Researcher: The target is glutathione S-transferase 1-1 from Schizophora.

Target sequence: MDFYYMPASAPCRAVLLTAQCVGIELNKILLDLRAGEHLTPEFLKINPQHTIPTLVDKDFALWESRAIMIYLVEQYAKTDSLYSQCPETRATINQRLYFDMNLALTFGKYFYKPVMSKTPFDPEQRKQLETQLELFNTLLAGNNFVIGETLTLADLALLATISTIDVAQCLKDFNVNVRKYAHIQKWYENMRAVTPGFKENQEGCLEMKKFLEGQ

Starting minibinder sequence: GVDPAIKEALREELERAVARGATPVELVKVINEFLSPAEAIFFHFVAAQNRDAPGSINYRRATVDEIVDTVADVFPPAFGPDGAAARRRRQ

Structure prediction before any mutation:
């Protein structure tokens, strides 16, 4: 399976975490985005949205990290622990994957453009991000994982997202601290202890830090 | 601020490239000439995250004006007096 990616990308790391937890190996193809490798005629035939991550499994091409994560579990996982066949649990995992998507978008609105533009971070957008982190902290209360006592795709997606928000603190005026939320902090340390691929996720966060320090 | 002459220089280069039948990869190379290496790496990294990311451009559909406005909006310092393009024009 060919996997087009960059390690600094949280959506790409969520797929890599999933592959590690399922116990499969991806043929990782690092894209040179500055050179436009995602915009070649060959890549545009695979993914016309020209985004990362992109997976190719034989003749089947798929993008959108959360869809790729589900595909890897449904196709290759030996158990349903990451993505339950129980309808209520599965629906809750899906709900949390949409929550993660909205959290990542809210972070992106607060963070990426001001960093590139050299403009101040917007307090109203910070408040929106903090509101979502407060909700996540509430959802974790009384649970070892995002959904009770079982590691799921929701944990893997949110781990990649939260670790990216955590590394963004390397910028002086970012002013969002994911570790001040007691249940998020406890969950994050539990994920460090139990998640296959946690070390590799952190290595990708260091690549993100390099991009930020080069600005 | 954004120097209108630098924006116009990018517009002219992109228009010449489009007139020659430039591919999306070739349009990216034109944009990169107006950015430092670090700016180019980060710009394209962010733009590739999703279709709504800052700097995301559909190179097959976007007009030259849309490309210029997107890049200048995301990286105003690159289009200012101390940006890579200004230094190049003075030489």
């Amino acid at each position: 399976m060919d996997f087009y990616y960059m390690p600094a990308s949280a959506p790409c790391r969520a797929v890599l975490l999933t592959a590690q937890c399922v116990g499969i190996e991806l043929n990782k193809i690092l894209l040179d985005l500055r050179a436009g490798e995602h915009l070649t005629p060959e890549f545009l035939k695979i993914n016309p949205q020209h985004t990362i991550p992109t997976l190719v499994d034989k003749d089947f091409a798929l993008w959108e990290s959360r869809a790729i994560m589900i595909y890897l579990v449904e196709q290759y996982a030996k158990t349903d622990s990451l993505y339950s066949q129980c309808p209520e649990t599965r629906a809750t995992i899906n709900q949390r994957l949409y929550f993660d998507m909205n959290l990542a978008l809210t972070f992106g609105k607060y963070f990426y453009k001001p960093v590139m533009s050299k403009t101040p971070f917007d307090p109203e957008q910070r408040k929106q991000l903090e509101t979502q982190l407060e909700l996540f902290n509430t959802l974790l209360a009384g649970n070892n994982f995002v959904i009770g006592e079982t590691l799921t795709l929701a944990d893997l997606a949110l781990l990649a997202t939260i670790s990216t928000i955590d590394v963004a603190q390397c910028l002086k005026d970012f002013n969002v601290n994911v570790r001040k939320y007691a249940h998020i902090q406890k969950w994050y340390e539990n994920m460090r202890a139990v998640t296959p691929g946690f070390k590799e996720n952190q290595e990708g966060c260091l690549e993100m830090k390099k991009f930020l320090e080069g600005q | 601020g954004v120097d209108p002459a630098i924006k116009e220089a990018l517009r002219e280069e992109l228009e010449r490239a489009v007139a020659r039948g430039a591919t999306p990869v070739e349009l990216v190379k034109v944009i990169n000439e107006f950015l430092s290496p670090a700016e180019a790496i980060f710009f394209h990294f962010v733009a590739a995250q999703n279709r709504d990311a800052p700097g995301s451009i559909n190179y097959r559909r976007a007009t030259v004006d849309e490309i210029v406005d997107t890049v200048a909006d995301v990286f105003p310092p690159a289009f200012g007096p101390d940006g890579a393009a200004a230094r190049r024009r003075r030489q």

Modeller: All structures and binding outcomes here come from computed models of the complex, not from measurements.

Researcher: What does p.His44Lys do in the binder's third helix?

Modeller: Computed binding goes down, so the starting design remains the baseline. His44 lies against target Leu33 and Arg34, whereas lysine keeps Leu33 but trades Arg34 for target His38. A positive side chain is probably a poorer neighbour for that arginine than the histidine ring.

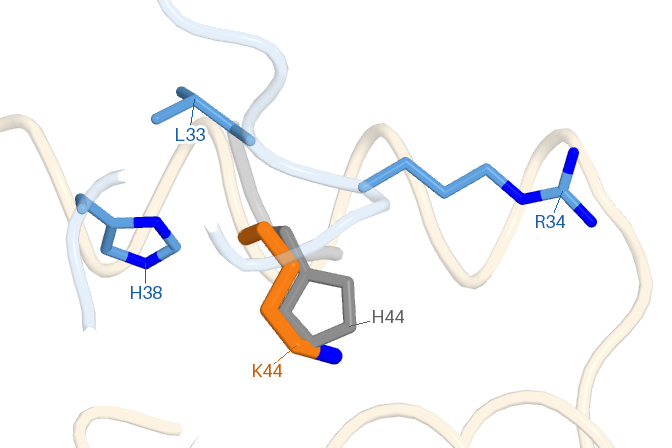
Binder p.His44Lys, with the old side chain in gray, the new one in orange, and target Leu33, Arg34 and His38 in blue. In every panel, a dashed line is a polar contact in that particular model; only those that persist from model to model count as bonds in the text.

Researcher: And p.Ala48Tyr, a turn further along?

Modeller: It comes out far behind in the prediction. Ala48 touches target Leu33 and shares a backbone hydrogen bond with target Ile52. Tyrosine also reaches target His38, His50 and Thr51, but that bond disappears, as does the contact of binder Phe45 with target Met208. The ring seems to hold the backbones apart.

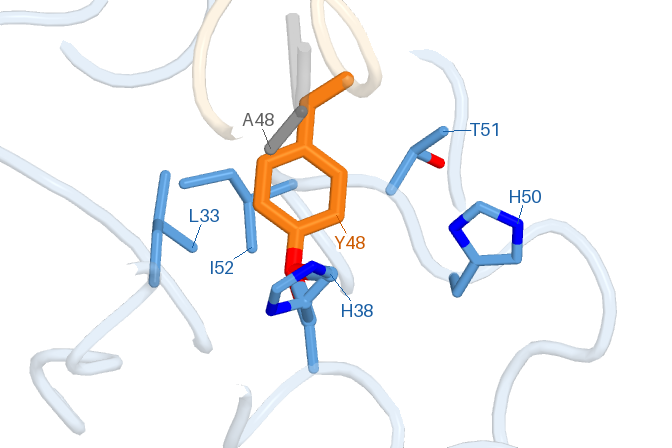
Binder p.Ala48Tyr with target Leu33, His38, His50, Thr51 and Ile52.

Researcher: How does the loop mutation p.Asn58Asp fare?

Modeller: It is expected to enhance affinity and joins the baseline. Both side chains only graze target His50, and binder Pro24 loses its hold on target Leu39. The added negative charge may suit the surroundings, but the contacts don't explain the gain.

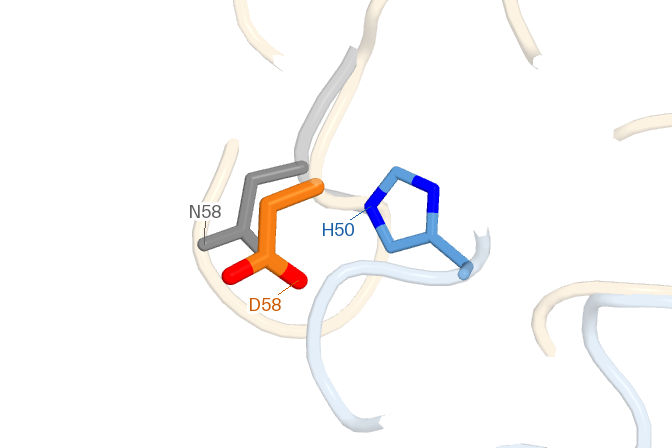
Binder p.Asn58Asp beside target His50.

Researcher: What about p.Phe42Tyr in the third helix?

Modeller: That lowers computed binding. Phe42 nestles among target Tyr112, Val115, Met116, Phe211, Leu212 and Gln215, and tyrosine retains only Val115 and Met116. Binder Phe45 also lets go of target Met208 and Phe211. This largely hydrophobic pocket probably has little room or hydrogen-bonding support for a hydroxyl.

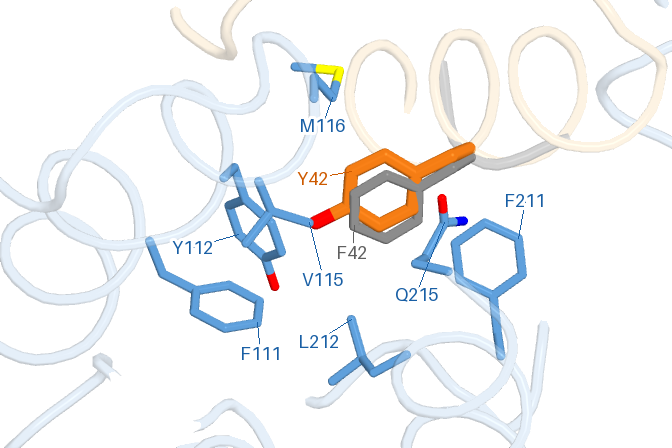
Binder p.Phe42Tyr among target Tyr112, Val115, Met116, Phe211 and Leu212.

Researcher: Suppose p.Phe42Tyr comes with p.Phe43Val?

Modeller: The prediction puts this mutant far behind the baseline. It cannot be placed reliably on the target, so its contacts are unknown. Binder Phe43 only brushes target Met116, yet the drop exceeds that for tyrosine alone, suggesting that valine adds damage of its own.

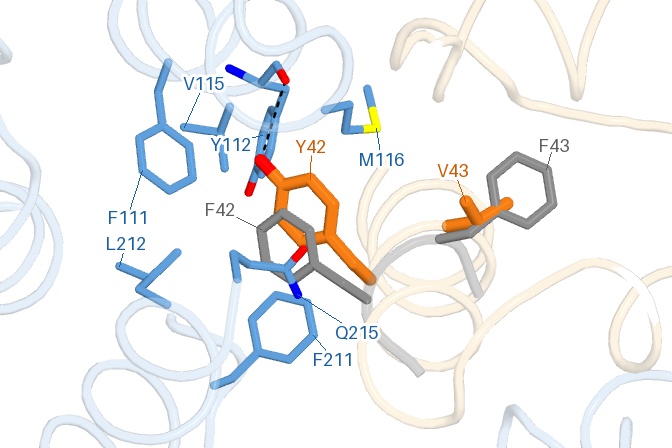
Binder p.Phe42Tyr and p.Phe43Val with target Tyr112, Val115, Met116 and Phe211.

Researcher: And p.Phe43Gln by itself?

Modeller: Computed binding falls sharply. Glutamine makes no lasting target contact, and binder Ala38, His44 and Pro54 lose their links to target Gln215, Arg34 and Met116, respectively. Given the valine result too, I infer that the large ring at position 43 supports the binder's own fold and so positions other interface residues.

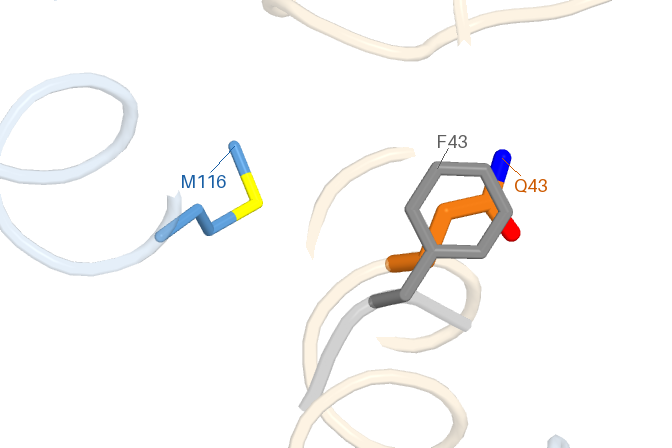
Binder p.Phe43Gln near target Met116.

Researcher: What happens with p.Phe75Met, in the loop after the fourth helix?

Modeller: It comes out ahead in the prediction and is carried forward with Asp58. Both side chains rest against target Met116. Flexible methionine may fit that surface more comfortably while staying hydrophobic, though the unchanged contact leaves the reason open.

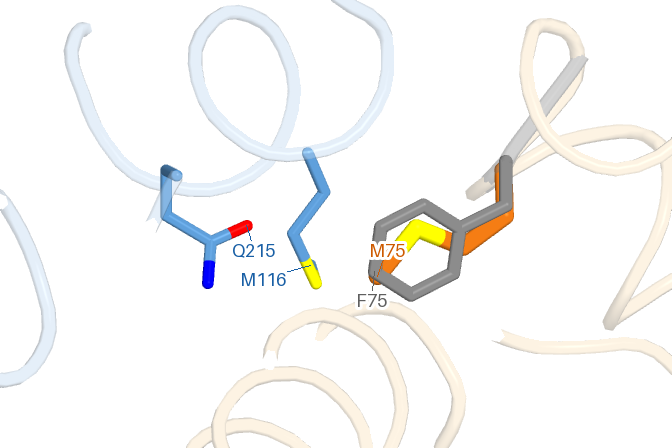
Binder p.Phe75Met with target Met116 and Gln215.

Researcher: How about p.Pro24Trp with p.Ala38Gln, in the second and third helices?

Modeller: Together they are expected to reduce affinity. Tryptophan covers target Leu39 and Leu44, where proline only skimmed Leu39. However, glutamine gives up alanine's close fit against target Gly214 and its backbone hydrogen bond to target Gln215. Binder Arg60 also loses target Leu44 and Pro48. Either mutation could be responsible.

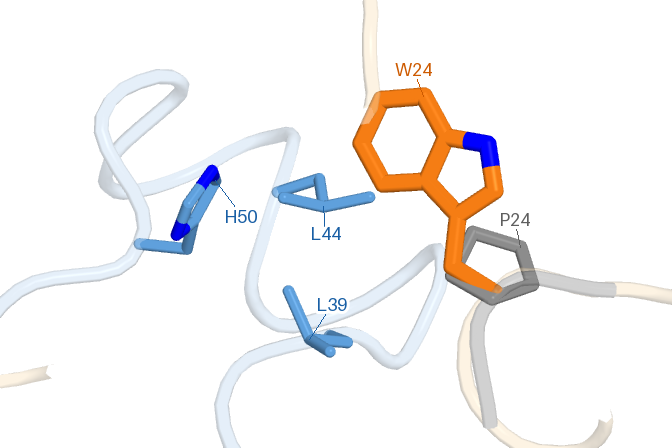
Binder p.Pro24Trp with target Leu39, Leu44 and His50.

Researcher: What do p.Ile41Glu and p.Arg60Glu do together?

Modeller: Computed binding stays about level, and the baseline stands. In the third helix, Glu41 keeps isoleucine's contact with target Arg34 but drops target Phe211. In the loop, Glu60 loses arginine's hydrogen bond to the target Pro48 backbone and hardly reaches target Leu44. The contacts don't show why these losses cost so little.

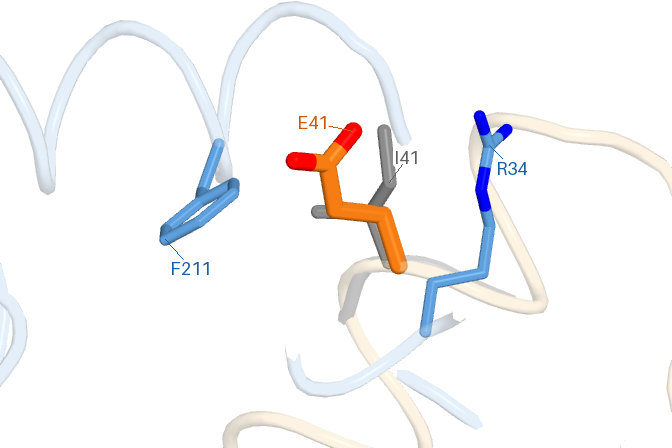
Binder p.Ile41Glu with target Arg34 and Phe211.

Researcher: And p.Val46Ile with p.Ala48Arg, both in the third helix?

Modeller: They bring a large drop in computed binding. Val46 touches target Tyr112 and Met116, while isoleucine keeps only Tyr112. Arg48 forms hydrogen bonds with target His50 but forfeits the backbone bond to target Ile52, just as tyrosine does there. That again suggests crowding at position 48, although this mutant cannot separate the two mutations.

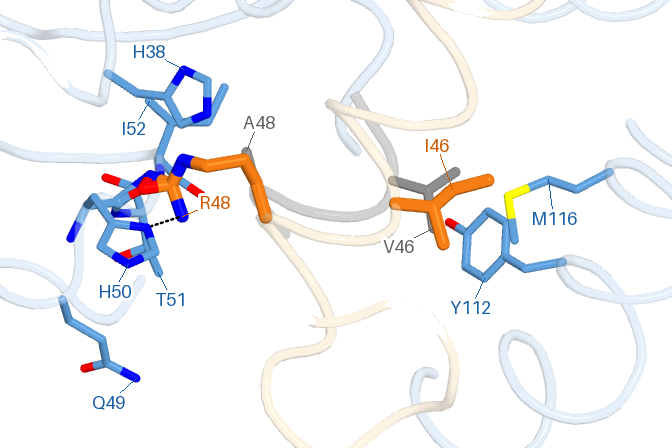
Binder p.Val46Ile and p.Ala48Arg with target His38, His50, Ile52, Tyr112 and Met116.

Researcher: What about p.Pro37Ile, at the start of that helix?

Modeller: It lands far behind in the prediction. Isoleucine presses against target Arg34, which proline scarcely meets, but binder Phe45 loses target Phe211 and binder Pro54 loses target Lys113 and Met116. Proline often suits a helix's first turn, so replacing it may shift how the whole helix sits.

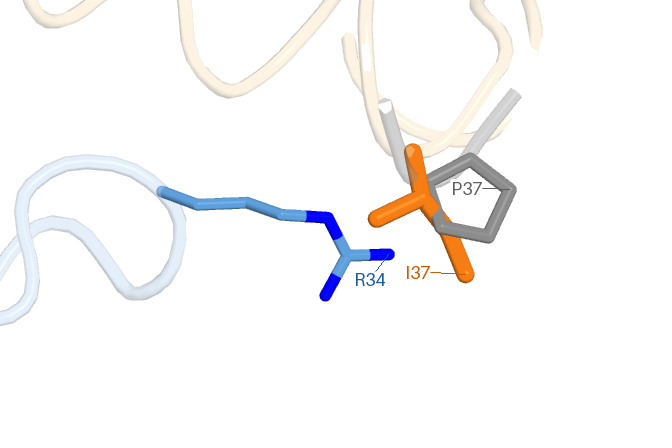
Binder p.Pro37Ile beside target Arg34.

Researcher: How does p.Ile57Asn compare?

Modeller: Expected affinity is reduced. Either loop residue makes only glancing contact with target His50, and binder Pro24 and Phe45 actually gain contacts with target Leu39 and Met6, respectively. The interface offers no clear explanation, but perhaps the hydrophobic isoleucine steadies its own loop.

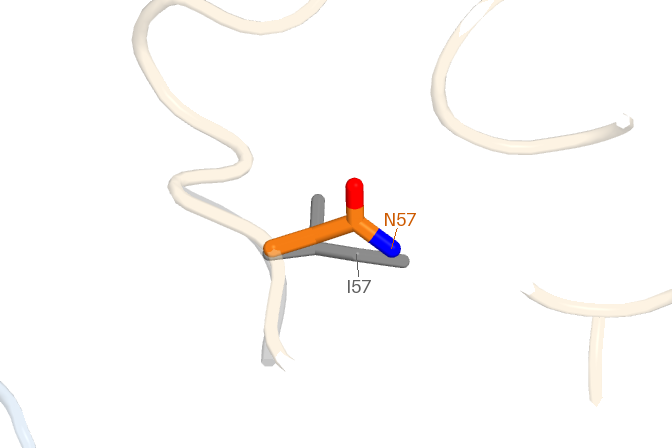
Binder p.Ile57Asn, with no target residue close enough to be drawn.

Researcher: What follows from p.Phe45Asp with p.Gln49Met in the third helix?

Modeller: Computed binding goes down steeply. Phe45 spans target Ala8, Ser9, Met208 and Phe211, whereas aspartate meets target Met6 and Leu33 instead. Met49 touches target Ser9 and Ile52 but lacks glutamine's hydrogen bond to Ser9. Putting a charge in a mostly nonpolar site and removing that bond could both hurt, and their shares are unknown.

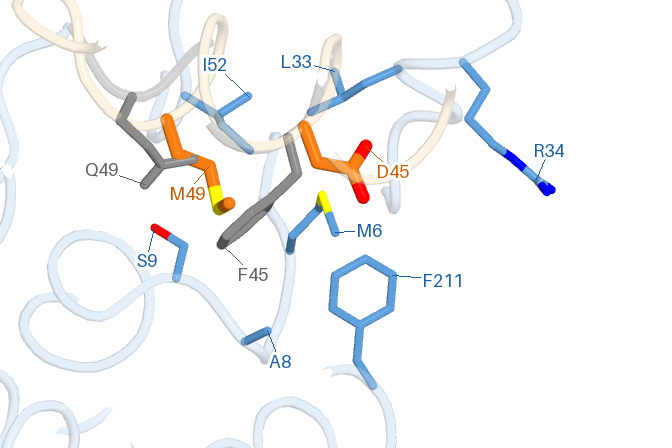
Binder p.Phe45Asp and p.Gln49Met with target Met6, Ala8, Ser9, Leu33, Ile52 and Phe211.

Researcher: And p.Gln49Phe alone?

Modeller: This is expected to reduce affinity greatly. The ring reaches target Pro11, Ile52 and Tyr112, but the hydrogen bond to target Ser9 is gone, and binder Phe42 loses target Tyr112 and Gln215. Both mutants with a hydrophobic residue at position 49 lose that bond and disturb Phe42, suggesting that a slender polar side chain fits better.

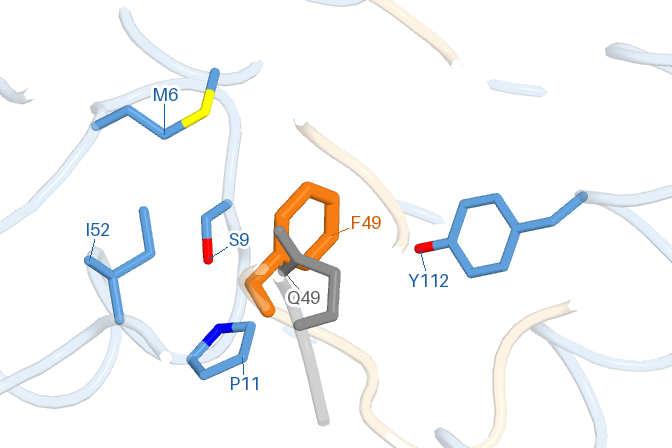
Binder p.Gln49Phe with target Ser9, Pro11, Ile52 and Tyr112.

Researcher: What about p.Ser56Arg with p.Asp73Lys?

Modeller: The prediction is roughly a tie, so neither is kept. In the loop, serine's faint contact with target His50 gives way to an arginine hydrogen bond with the target Gln49 backbone. In the fourth helix, Lys73 turns a salt bridge with target Lys113 into a meeting of like charges. The effects may cancel, or both may be small.

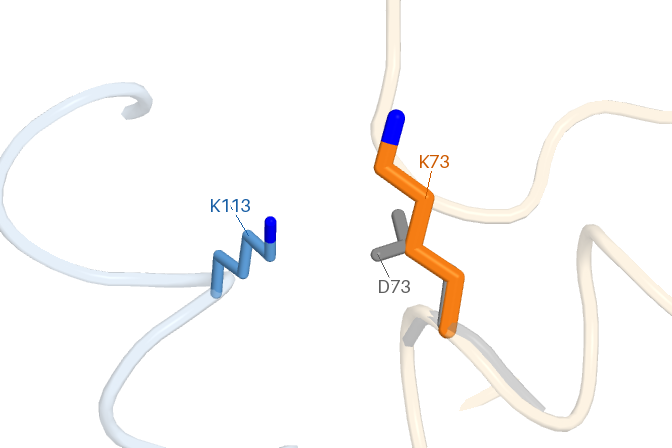
Binder p.Asp73Lys beside target Lys113.

Researcher: How do the loop mutations p.Arg51Tyr and p.Pro54Glu fare?

Modeller: Computed binding is essentially unchanged, and so the baseline stays. Tyr51 settles against target Gln49 and His50, where arginine only brushed target Gln49 and Thr51. Glu54 keeps proline's contacts with target Lys113 and Met116. These positions appear tolerant, at least of this pair.

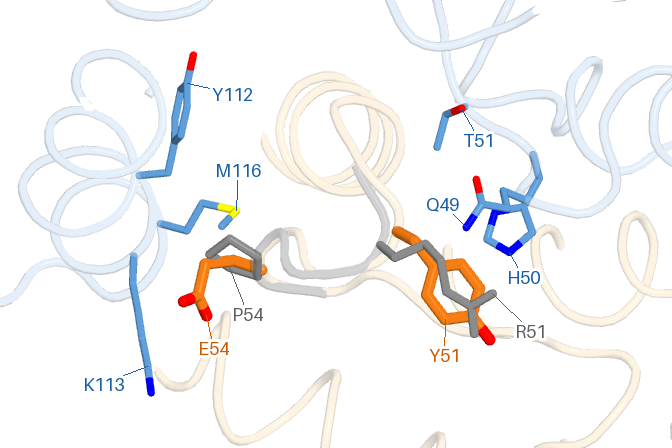
Binder p.Arg51Tyr and p.Pro54Glu with target Gln49, His50, Lys113 and Met116.

Researcher: And p.Ile41Asp with p.Ala85Tyr?

Modeller: Computed binding goes up, and both enter the baseline. Asp41 keeps isoleucine's contacts with target Arg34 and Phe211 and adds a salt bridge to Arg34. The longer glutamate shows neither that bridge nor the Phe211 contact, so geometry may matter alongside charge. Position 85, in the fifth helix, has no stable target contact with either side chain. The bridge is a plausible cause, but no mutant isolates it.

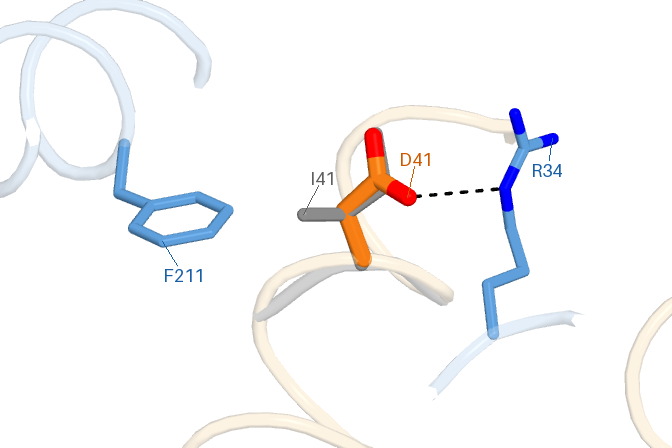
Binder p.Ile41Asp with target Arg34 and Phe211.

Researcher: Which design ranks highest overall?

Modeller: The one combining p.Ile41Asp, p.Asn58Asp, p.Phe75Met and p.Ala85Tyr. It comes out far ahead of the start in the prediction, with a confidently modelled interface.

Final sequence: GVDPAIKEALREELERAVARGATPVELVKVINEFLSPAEADFFHFVAAQNRDAPGSIDYRRATVDEIVDTVADVMPPAFGPDGAYARRRRQ

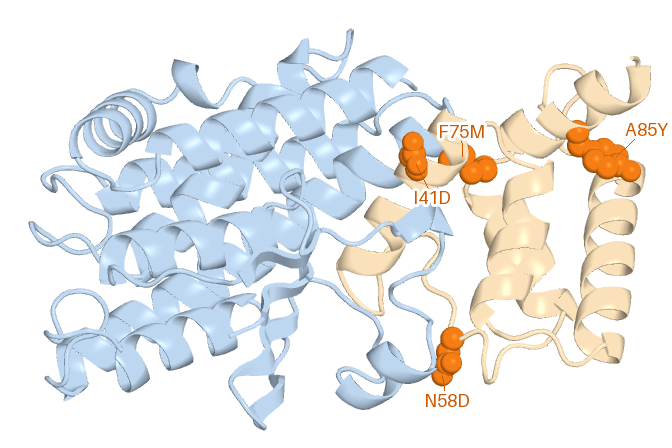
The whole final complex, with the target in pale blue, the binder in pale orange and the side chains that differ from the start as orange spheres.

Researcher: What does this target want from a binder?

Modeller: The predictions favor an interface carried by the binder's third helix. Phe42 and Phe45 supply plain aromatic rings to the hydrophobic surface around target Tyr112, Met116, Met208 and Phe211. A small Ala48 allows the backbone bond to target Ile52, and a polar Gln49 bonds to target Ser9. Beside target Arg34, they favor binder His44 and, more tentatively, a short acidic residue at position 41.

Around that core, they favor binder Asp58 and Met75, and keeping Pro37, Phe43 and Ile57, which may support the binder's shape. They weigh against a hydroxyl at binder position 42, lysine at 44, bulk at 48, hydrophobic replacements at 49 and probably a charge at 45. Extra contacts seldom raise computed binding when the central helix loses its fit in exchange.